Engineer: How does this minibinder sit on its target, a large ribosomal subunit protein bL12 C-terminal domain-containing protein from Nocardiopsis?

Target: MAGFFERLLGPEPVRRPIDQGTVDEAQALVRAGRKVEAIKLVRERTGAGLAEAKHVVDAVEQGHRIPVEPTPGQSLADRARELLAQDRAADAVTTVSRETGMTEAEASRFVDCLDR

Starting design: SSLAFYTVVKFLEVLKQHGIKIRASSEIHEDGGITFPIEVELGDEAINVEIHKDEDLDYVLVWYFRRLPSGEYVQIASYSFPLEEFLARVEALQ

Predicted starting complex, target first:
Amino acid sequence: MAGFFERLLGPEPVRRPIDQGTVDEAQALVRAGRKVEAIKLVRERTGAGLAEAKHVVDAVEQGHRIPVEPTPGQSLADRARELLAQDRAADAVTTVSRETGMTEAEASRFVDCLDR
Amino acid sequence: SSLAFYTVVKFLEVLKQHGIKIRASSEIHEDGGITFPIEVELGDEAINVEIHKDEDLDYVLVWYFRRLPSGEYVQIASYSFPLEEFLARVEALQ
Repeated sequence: MAGFFERLLGPEPVRRPIDQGTVDEAQALVRAGRKVEAIKLVRERTGAGLAEAKHVVDAVEQGHRIPVEPTPGQSLADRARELLAQDRAADAVTTVSRETGMTEAEASRFVDCLDR
Repeated sequence: SSLAFYTVVKFLEVLKQHGIKIRASSEIHEDGGITFPIEVELGDEAINVEIHKDEDLDYVLVWYFRRLPSGEYVQIASYSFPLEEFLARVEALQ
């Protein structure tokens, strides 16, 4: 049975997933100073438009981040959880809304997802 | 309120429906846009999902990792989606 991530990301086709080989080739091209060619490669492999492909290549250039251990109080979710632990749910909603630009209704739904 | 914000909330709601907690979320303000990195772990697998709201294009980037017994992460795939296609995938799982 395919796991949740495989079901979410799946191979099906209107925008193809970027495989590791494409990421590796794009990264090699970026390291060689050939960023325009990396963008072209990503466009050809995924069907993405120019802006999307450029953003992918920019992310590859910066490296991927592996989220090993969040430092307490750094993430928005952690800060909202701290406010929830203090029985300050309204402050948590306001914080999320102000920092993201979400409406307060959207921010309330975000905060509701954190109470597990 | 935008489709990108809706997608962030919907993704978190679907994760909650499946009993999956996020490790971290944040927001990064760029000239003309906002990016929402969302880090999700499930067993020895992890994804970093970046939902991008830009002036002329909304899109999603995903990096998919496996954690080795050593503690080292190995990237097994990465993905780029138009925002609407990512949202459709999320909604299919709710």

Analyst: Every structure and binding outcome here is computed rather than measured. The binder's first helix lies against target Met102, Phe110 and Cys113, and its Glu13 forms a salt bridge with target Arg109. Hydrophobic side chains from both binder helices and the sheet gather around target Phe4, Phe5, Leu8 and Leu9. The loop after the first helix runs past target Arg81 and Leu114.

Engineer: What does Y64W, in the fourth strand, do?

Analyst: Predicted binding is about the same. Tyrosine rests on target Phe5 and Leu9, and tryptophan keeps both while reaching Glu6. Some contacts elsewhere drop away, so the larger ring seems to bring no net benefit. The starting design remains the parent sequence.

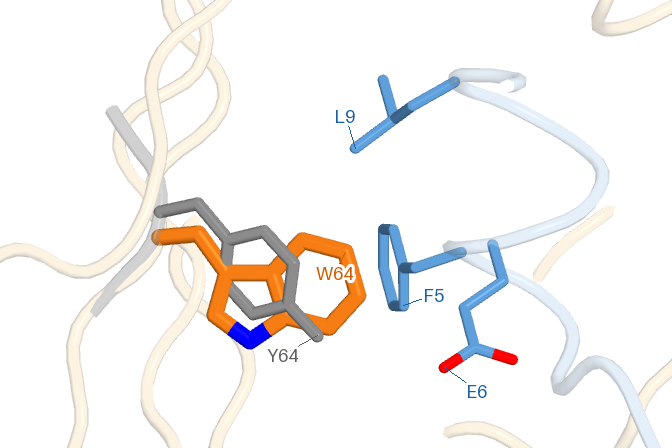
Y64W beside target Phe5, Glu6 and Leu9, with the old side chain gray, the new one orange and target residues blue. Each close-up shows one of several predicted models, with close polar atoms joined by dashes; some don't hold up in repeat predictions, and the text doesn't count them.

Engineer: And V9Q, in the first helix?

Analyst: It is expected to bind about as well, and is not kept. Valine touches target Met102, Glu106 and Arg109, whereas the polar glutamine finds no lasting partner and the binder sits differently. The contacts don't explain the even result.

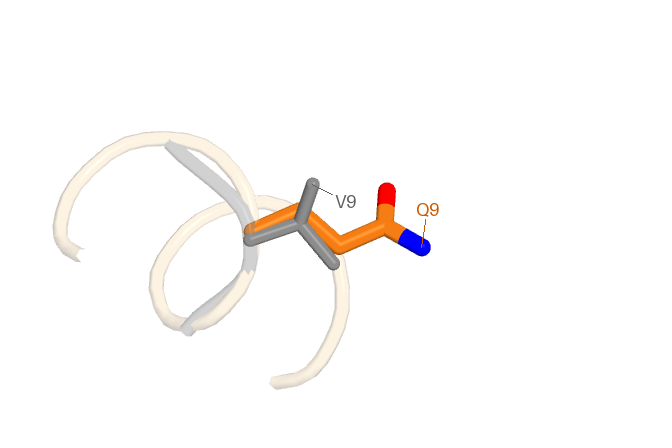
V9Q, with the old binder laid onto the new pose.

Engineer: What about L12F, K16R, I34L and Q75E together?

Analyst: The set is predicted to leave binding much as it is, so the parent sequence stays. In the first helix, Leu12 originally meets target Phe110 and Cys113, and Lys16 hydrogen-bonds to the backbone of target Asp112. In the sheet, Ile34 grazes target Thr100, and Gln75 bonds to target Gln20 and His64. The variant docks differently, with no replacement in steady contact.

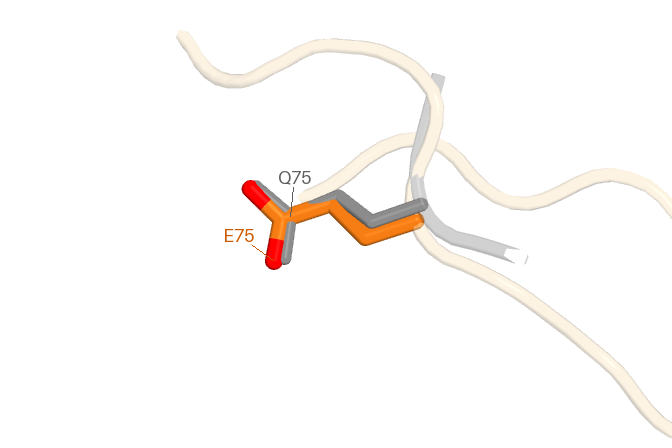
Q75E, with the old binder superimposed on the new pose.

Engineer: How does L12Y fare?

Analyst: Expected binding is similar, and leucine stays. Tyrosine covers the same target Phe110 and Cys113, so a ring appears to fit, though the pose shifts. Binder Glu50 gains a salt bridge to target Arg65, while binder Val9 leaves target Met102.

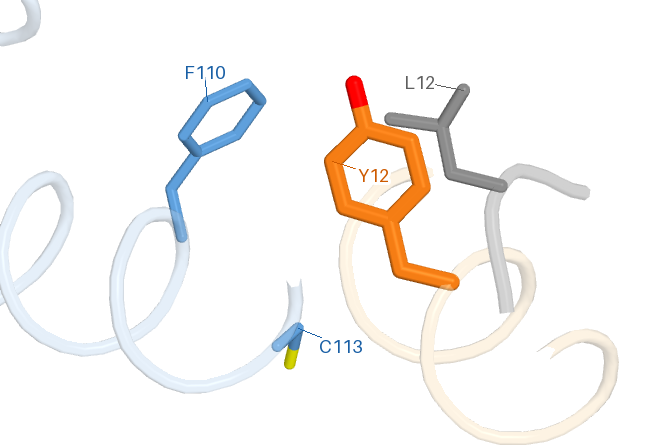
L12Y with target Phe110 and Cys113.

Engineer: What happens with V9E?

Analyst: This is predicted neither to improve nor to impair binding, and is set aside. Like glutamine, glutamate gives up valine's contacts in a different pose. Valine may help define how the binder docks without deciding its predicted strength.

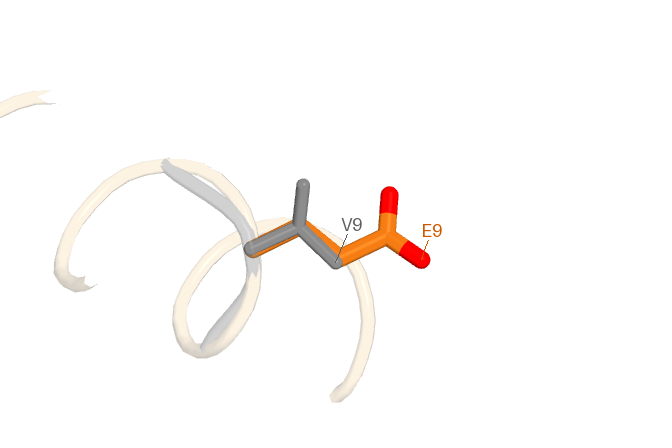
V9E, with the old binder overlaid on the new pose.

Engineer: And G19Q, in the loop after the first helix?

Analyst: Predicted binding hardly moves, so glycine stays. Neither residue holds on to the target, which probably leaves the added amide little to do.

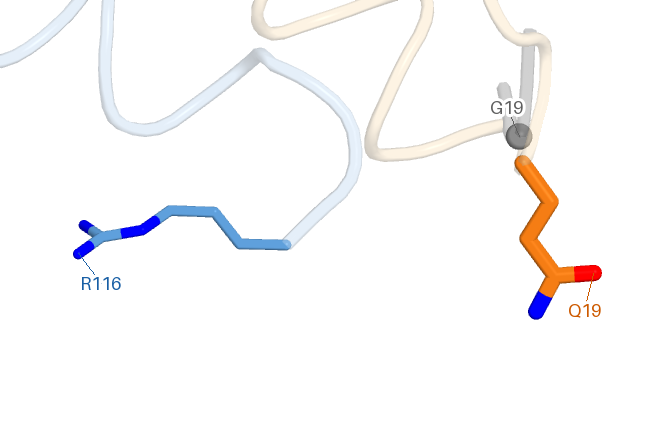
G19Q with target Arg116.

Engineer: What does K21R do in that loop?

Analyst: It is predicted to improve binding, and joins the parent sequence. Lysine lies against target Arg116, while arginine lies against both Arg116 and Arg81. That brings positive charges together, but flat guanidinium groups can stack, and the added contact may outweigh the repulsion. Binder Ile34 also settles onto target Thr100.

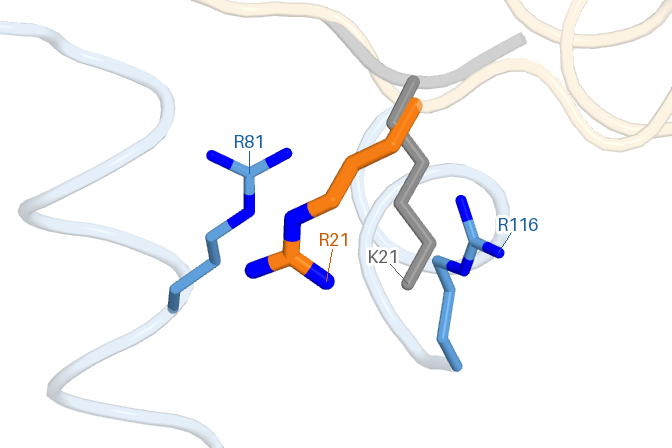
K21R with target Arg81 and Arg116.

Engineer: The next round combines F11L, E13L, R23L and L93F. What follows?

Analyst: The variant is expected to be a far weaker binder, and is dropped. In the parent sequence, helical Phe11 and Leu93 both touch target Leu8, Glu13 pairs with target Arg109, and loop residue Arg23 pairs with target Glu69. Leucines cannot form those salt bridges, a plausible cost. However, the variant cannot be placed reliably, and no single replacement can be blamed.

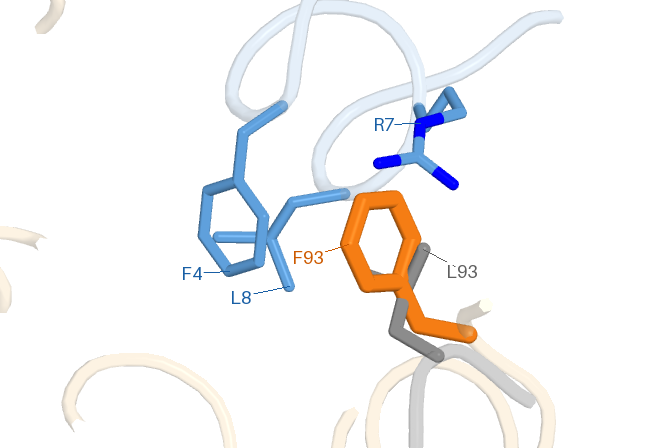
L93F laid onto the earlier design's pose, with target Phe4, Arg7 and Leu8.

Engineer: What about I22F, back in the loop?

Analyst: A stronger binder is expected, and this becomes the parent sequence. The backbone hydrogen bond to target Arg81 persists, and the ring adds contact with target Cys113 and Leu114. Phenylalanine seems to reach a hydrophobic patch that isoleucine misses in the preceding design. Next door, binder Arg23 gains a salt bridge to target Asp78.

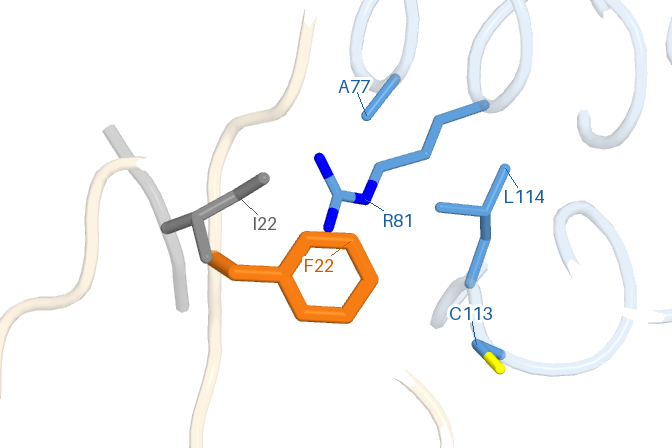
I22F with target Ala77, Arg81, Cys113 and Leu114.

Engineer: And F65Y, in the fourth strand?

Analyst: It makes no real difference to predicted binding, and is not adopted in this round. Either ring rests on target Pro67, and the hydroxyl finds no evident partner.

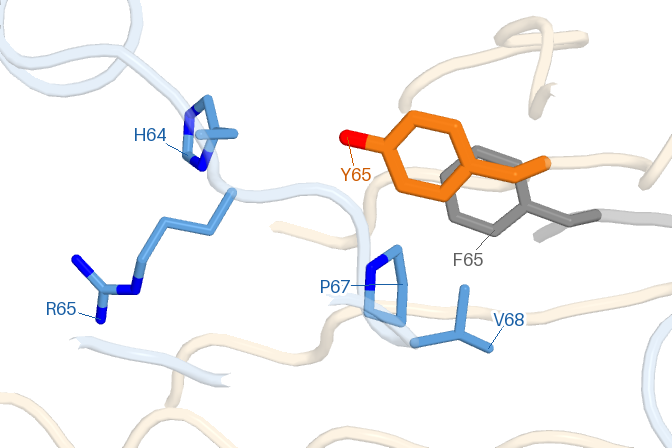
F65Y with target His64, Arg65, Pro67 and Val68.

Engineer: How about S2N, at the binder's amino terminus?

Analyst: Binding is expected to stay level, and the parent sequence is unchanged. Serine only brushes target Glu106 and asparagine has no stable contact, so little seems at stake.

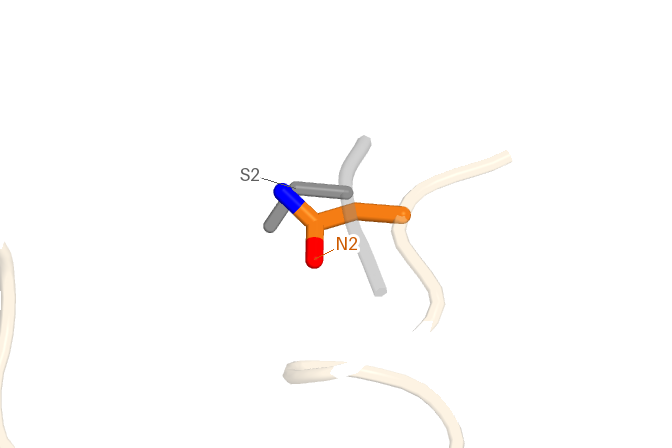
S2N in close-up.

Engineer: What does S26L do, just before the first strand?

Analyst: It is predicted to impair binding greatly, so serine stays. Serine hydrogen-bonds to the backbone of target Glu99 and touches Thr100. Leucine loses that bond while contacting target Leu76, Thr100 and Phe110, and binder Val8 and Val9 come off target Met102. Its bulk may displace the first helix, so more local contact need not mean a better interface.

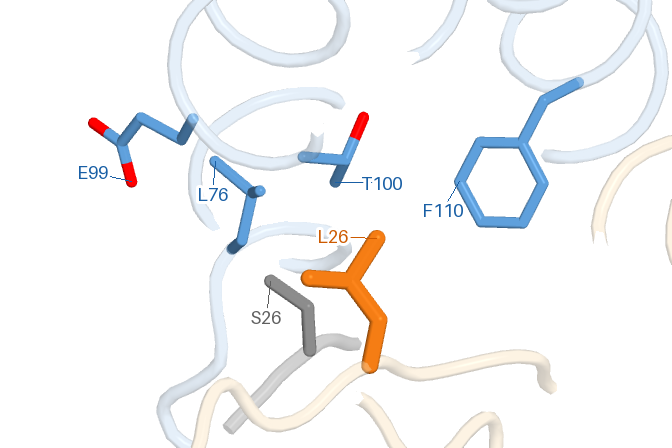
S26L with target Leu76, Glu99, Thr100 and Phe110.

Engineer: And Q75E alone, in the fifth strand?

Analyst: The predicted binding matches that of the parent sequence, roughly, and glutamine is retained. It now lies on target Pro17, whereas glutamate only skims target Gln20, which suggests the proline contact is dispensable.

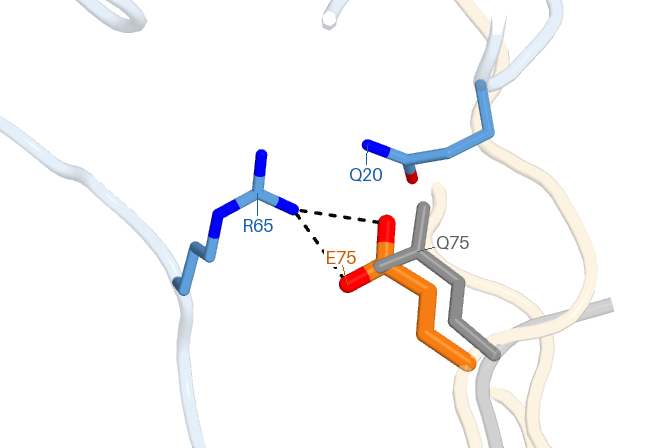
Q75E with target Gln20 and Arg65, the old binder laid onto the new pose.

Engineer: What comes of S2N, A46K, E50D and F65Y together?

Analyst: They are predicted to improve binding, and all enter the parent sequence. In the third strand, Glu50 hardly reaches target His64, but the shorter Asp50 sits against it and forms a hydrogen bond. In the same strand, Ala46 grazes target Phe5, and Lys46 adds faint contact with target Val68, Glu69 and Pro70. Binder Tyr65 only brushes target Pro67 and Val68, and Asn2 stays free. Since S2N and F65Y are each neutral alone, the aspartate's bond is a tempting explanation, but no variant isolates it.

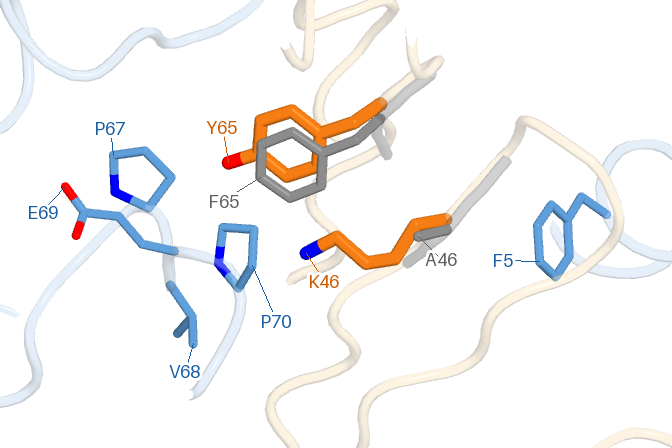
F65Y and A46K with target Phe5, Pro67, Val68, Glu69 and Pro70.

Engineer: What about V9N, R23M, D54F and L93P?

Analyst: A much weaker binder is expected, and none is kept. The pose changes, and all these positions lose their target partners: Met102 and Arg109 for binder Val9, the Asp78 salt bridge for Arg23, the Gln62 hydrogen bond for loop residue Asp54, and Phe4, Arg7 and Leu8 for Leu93. Proline may also disturb the end of the second helix, but the effects cannot be separated.

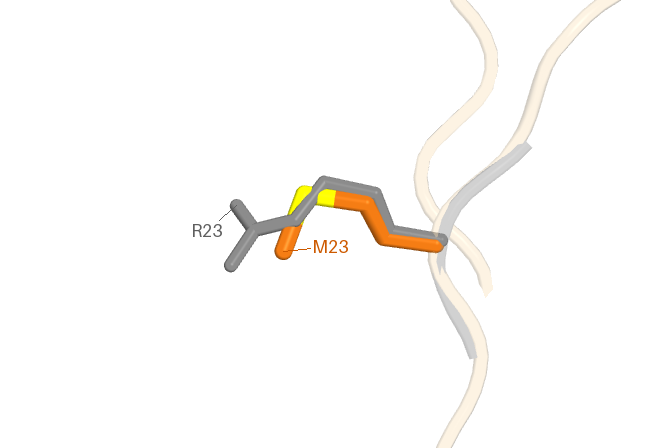
R23M, with the old binder laid onto the new pose.

Engineer: How does D50Y fare?

Analyst: This replacement is predicted to impair binding severely, so aspartate stays. The hydrogen bond to target His64 disappears, and tyrosine makes only glancing contact along target His64 to Pro67. Binder Asp54 also loses its bond to target Gln62. The site appears to suit a short hydrogen-bond acceptor much better than a bulky ring.

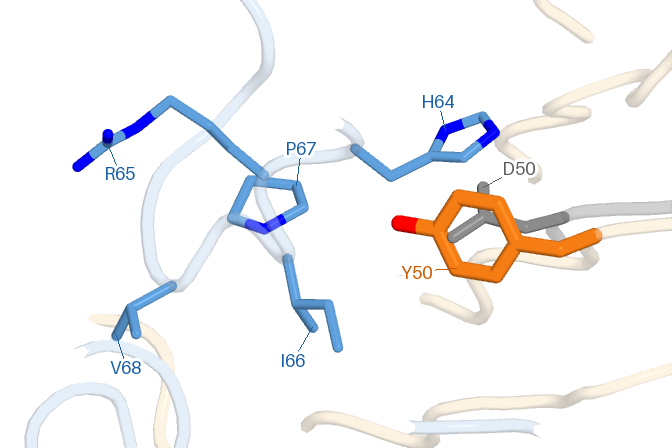
D50Y with target His64, Arg65, Ile66, Pro67 and Val68.

Engineer: And D31Y, I47L, A77H and L93Y?

Analyst: Together they are expected to make a far weaker binder, and the parent sequence stands. Loop residue Tyr31 grazes target Gln62, as aspartate does, and also Glu61. In the sheet, Leu47 keeps target Phe5 and adds Leu9, while His77 presses on target Glu12 and Pro13, which alanine scarcely reaches. Binder Tyr93 keeps leucine's partners. These contacts don't account for the loss.

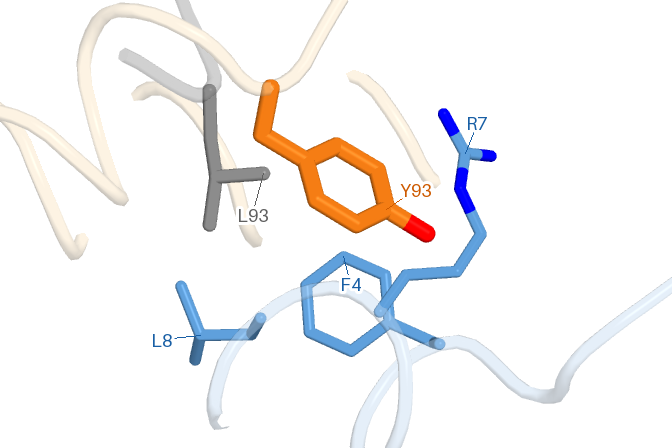
L93Y with target Phe4, Arg7 and Leu8.

Engineer: Which design comes out best overall?

Analyst: The one carrying S2N, K21R, I22F, A46K, E50D and F65Y, which is expected to be a far stronger binder than the start and has a confidently predicted interface.

Its sequence: SNLAFYTVVKFLEVLKQHGIRFRASSEIHEDGGITFPIEVELGDEKINVDIHKDEDLDYVLVWYYRRLPSGEYVQIASYSFPLEEFLARVEALQ

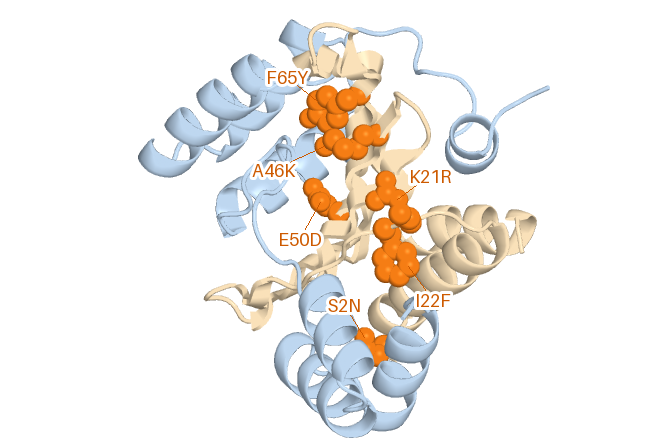
The final complex, with the target pale blue, the binder pale orange and side chains that differ from the start as orange spheres.

Engineer: So what does this target want from a binder?

Analyst: The predictions favor hydrophobic cover on two target patches. Binder Phe11, Leu15, Ile47, Phe81 and Leu93 help enclose target Phe4, Phe5, Leu8 and Leu9, while binder Val8, Val9 and Leu12 cover target Met102, Phe110 and Cys113. The clearest preferences lie in the binder's loop: arginine at 21 against target Arg81 and Arg116, phenylalanine at 22 against target Cys113 and Leu114, and a small hydrogen-bonding serine at 26. In the sheet, they favor aspartate at 50, facing target His64.

They argue against bulky replacements like leucine at 26 or tyrosine at 50, and polar residues at binder position 9 come with a different pose. Keeping binder Glu13 and Arg23 for their salt bridges, along with Leu93, also looks prudent, although that evidence comes only from combined replacements.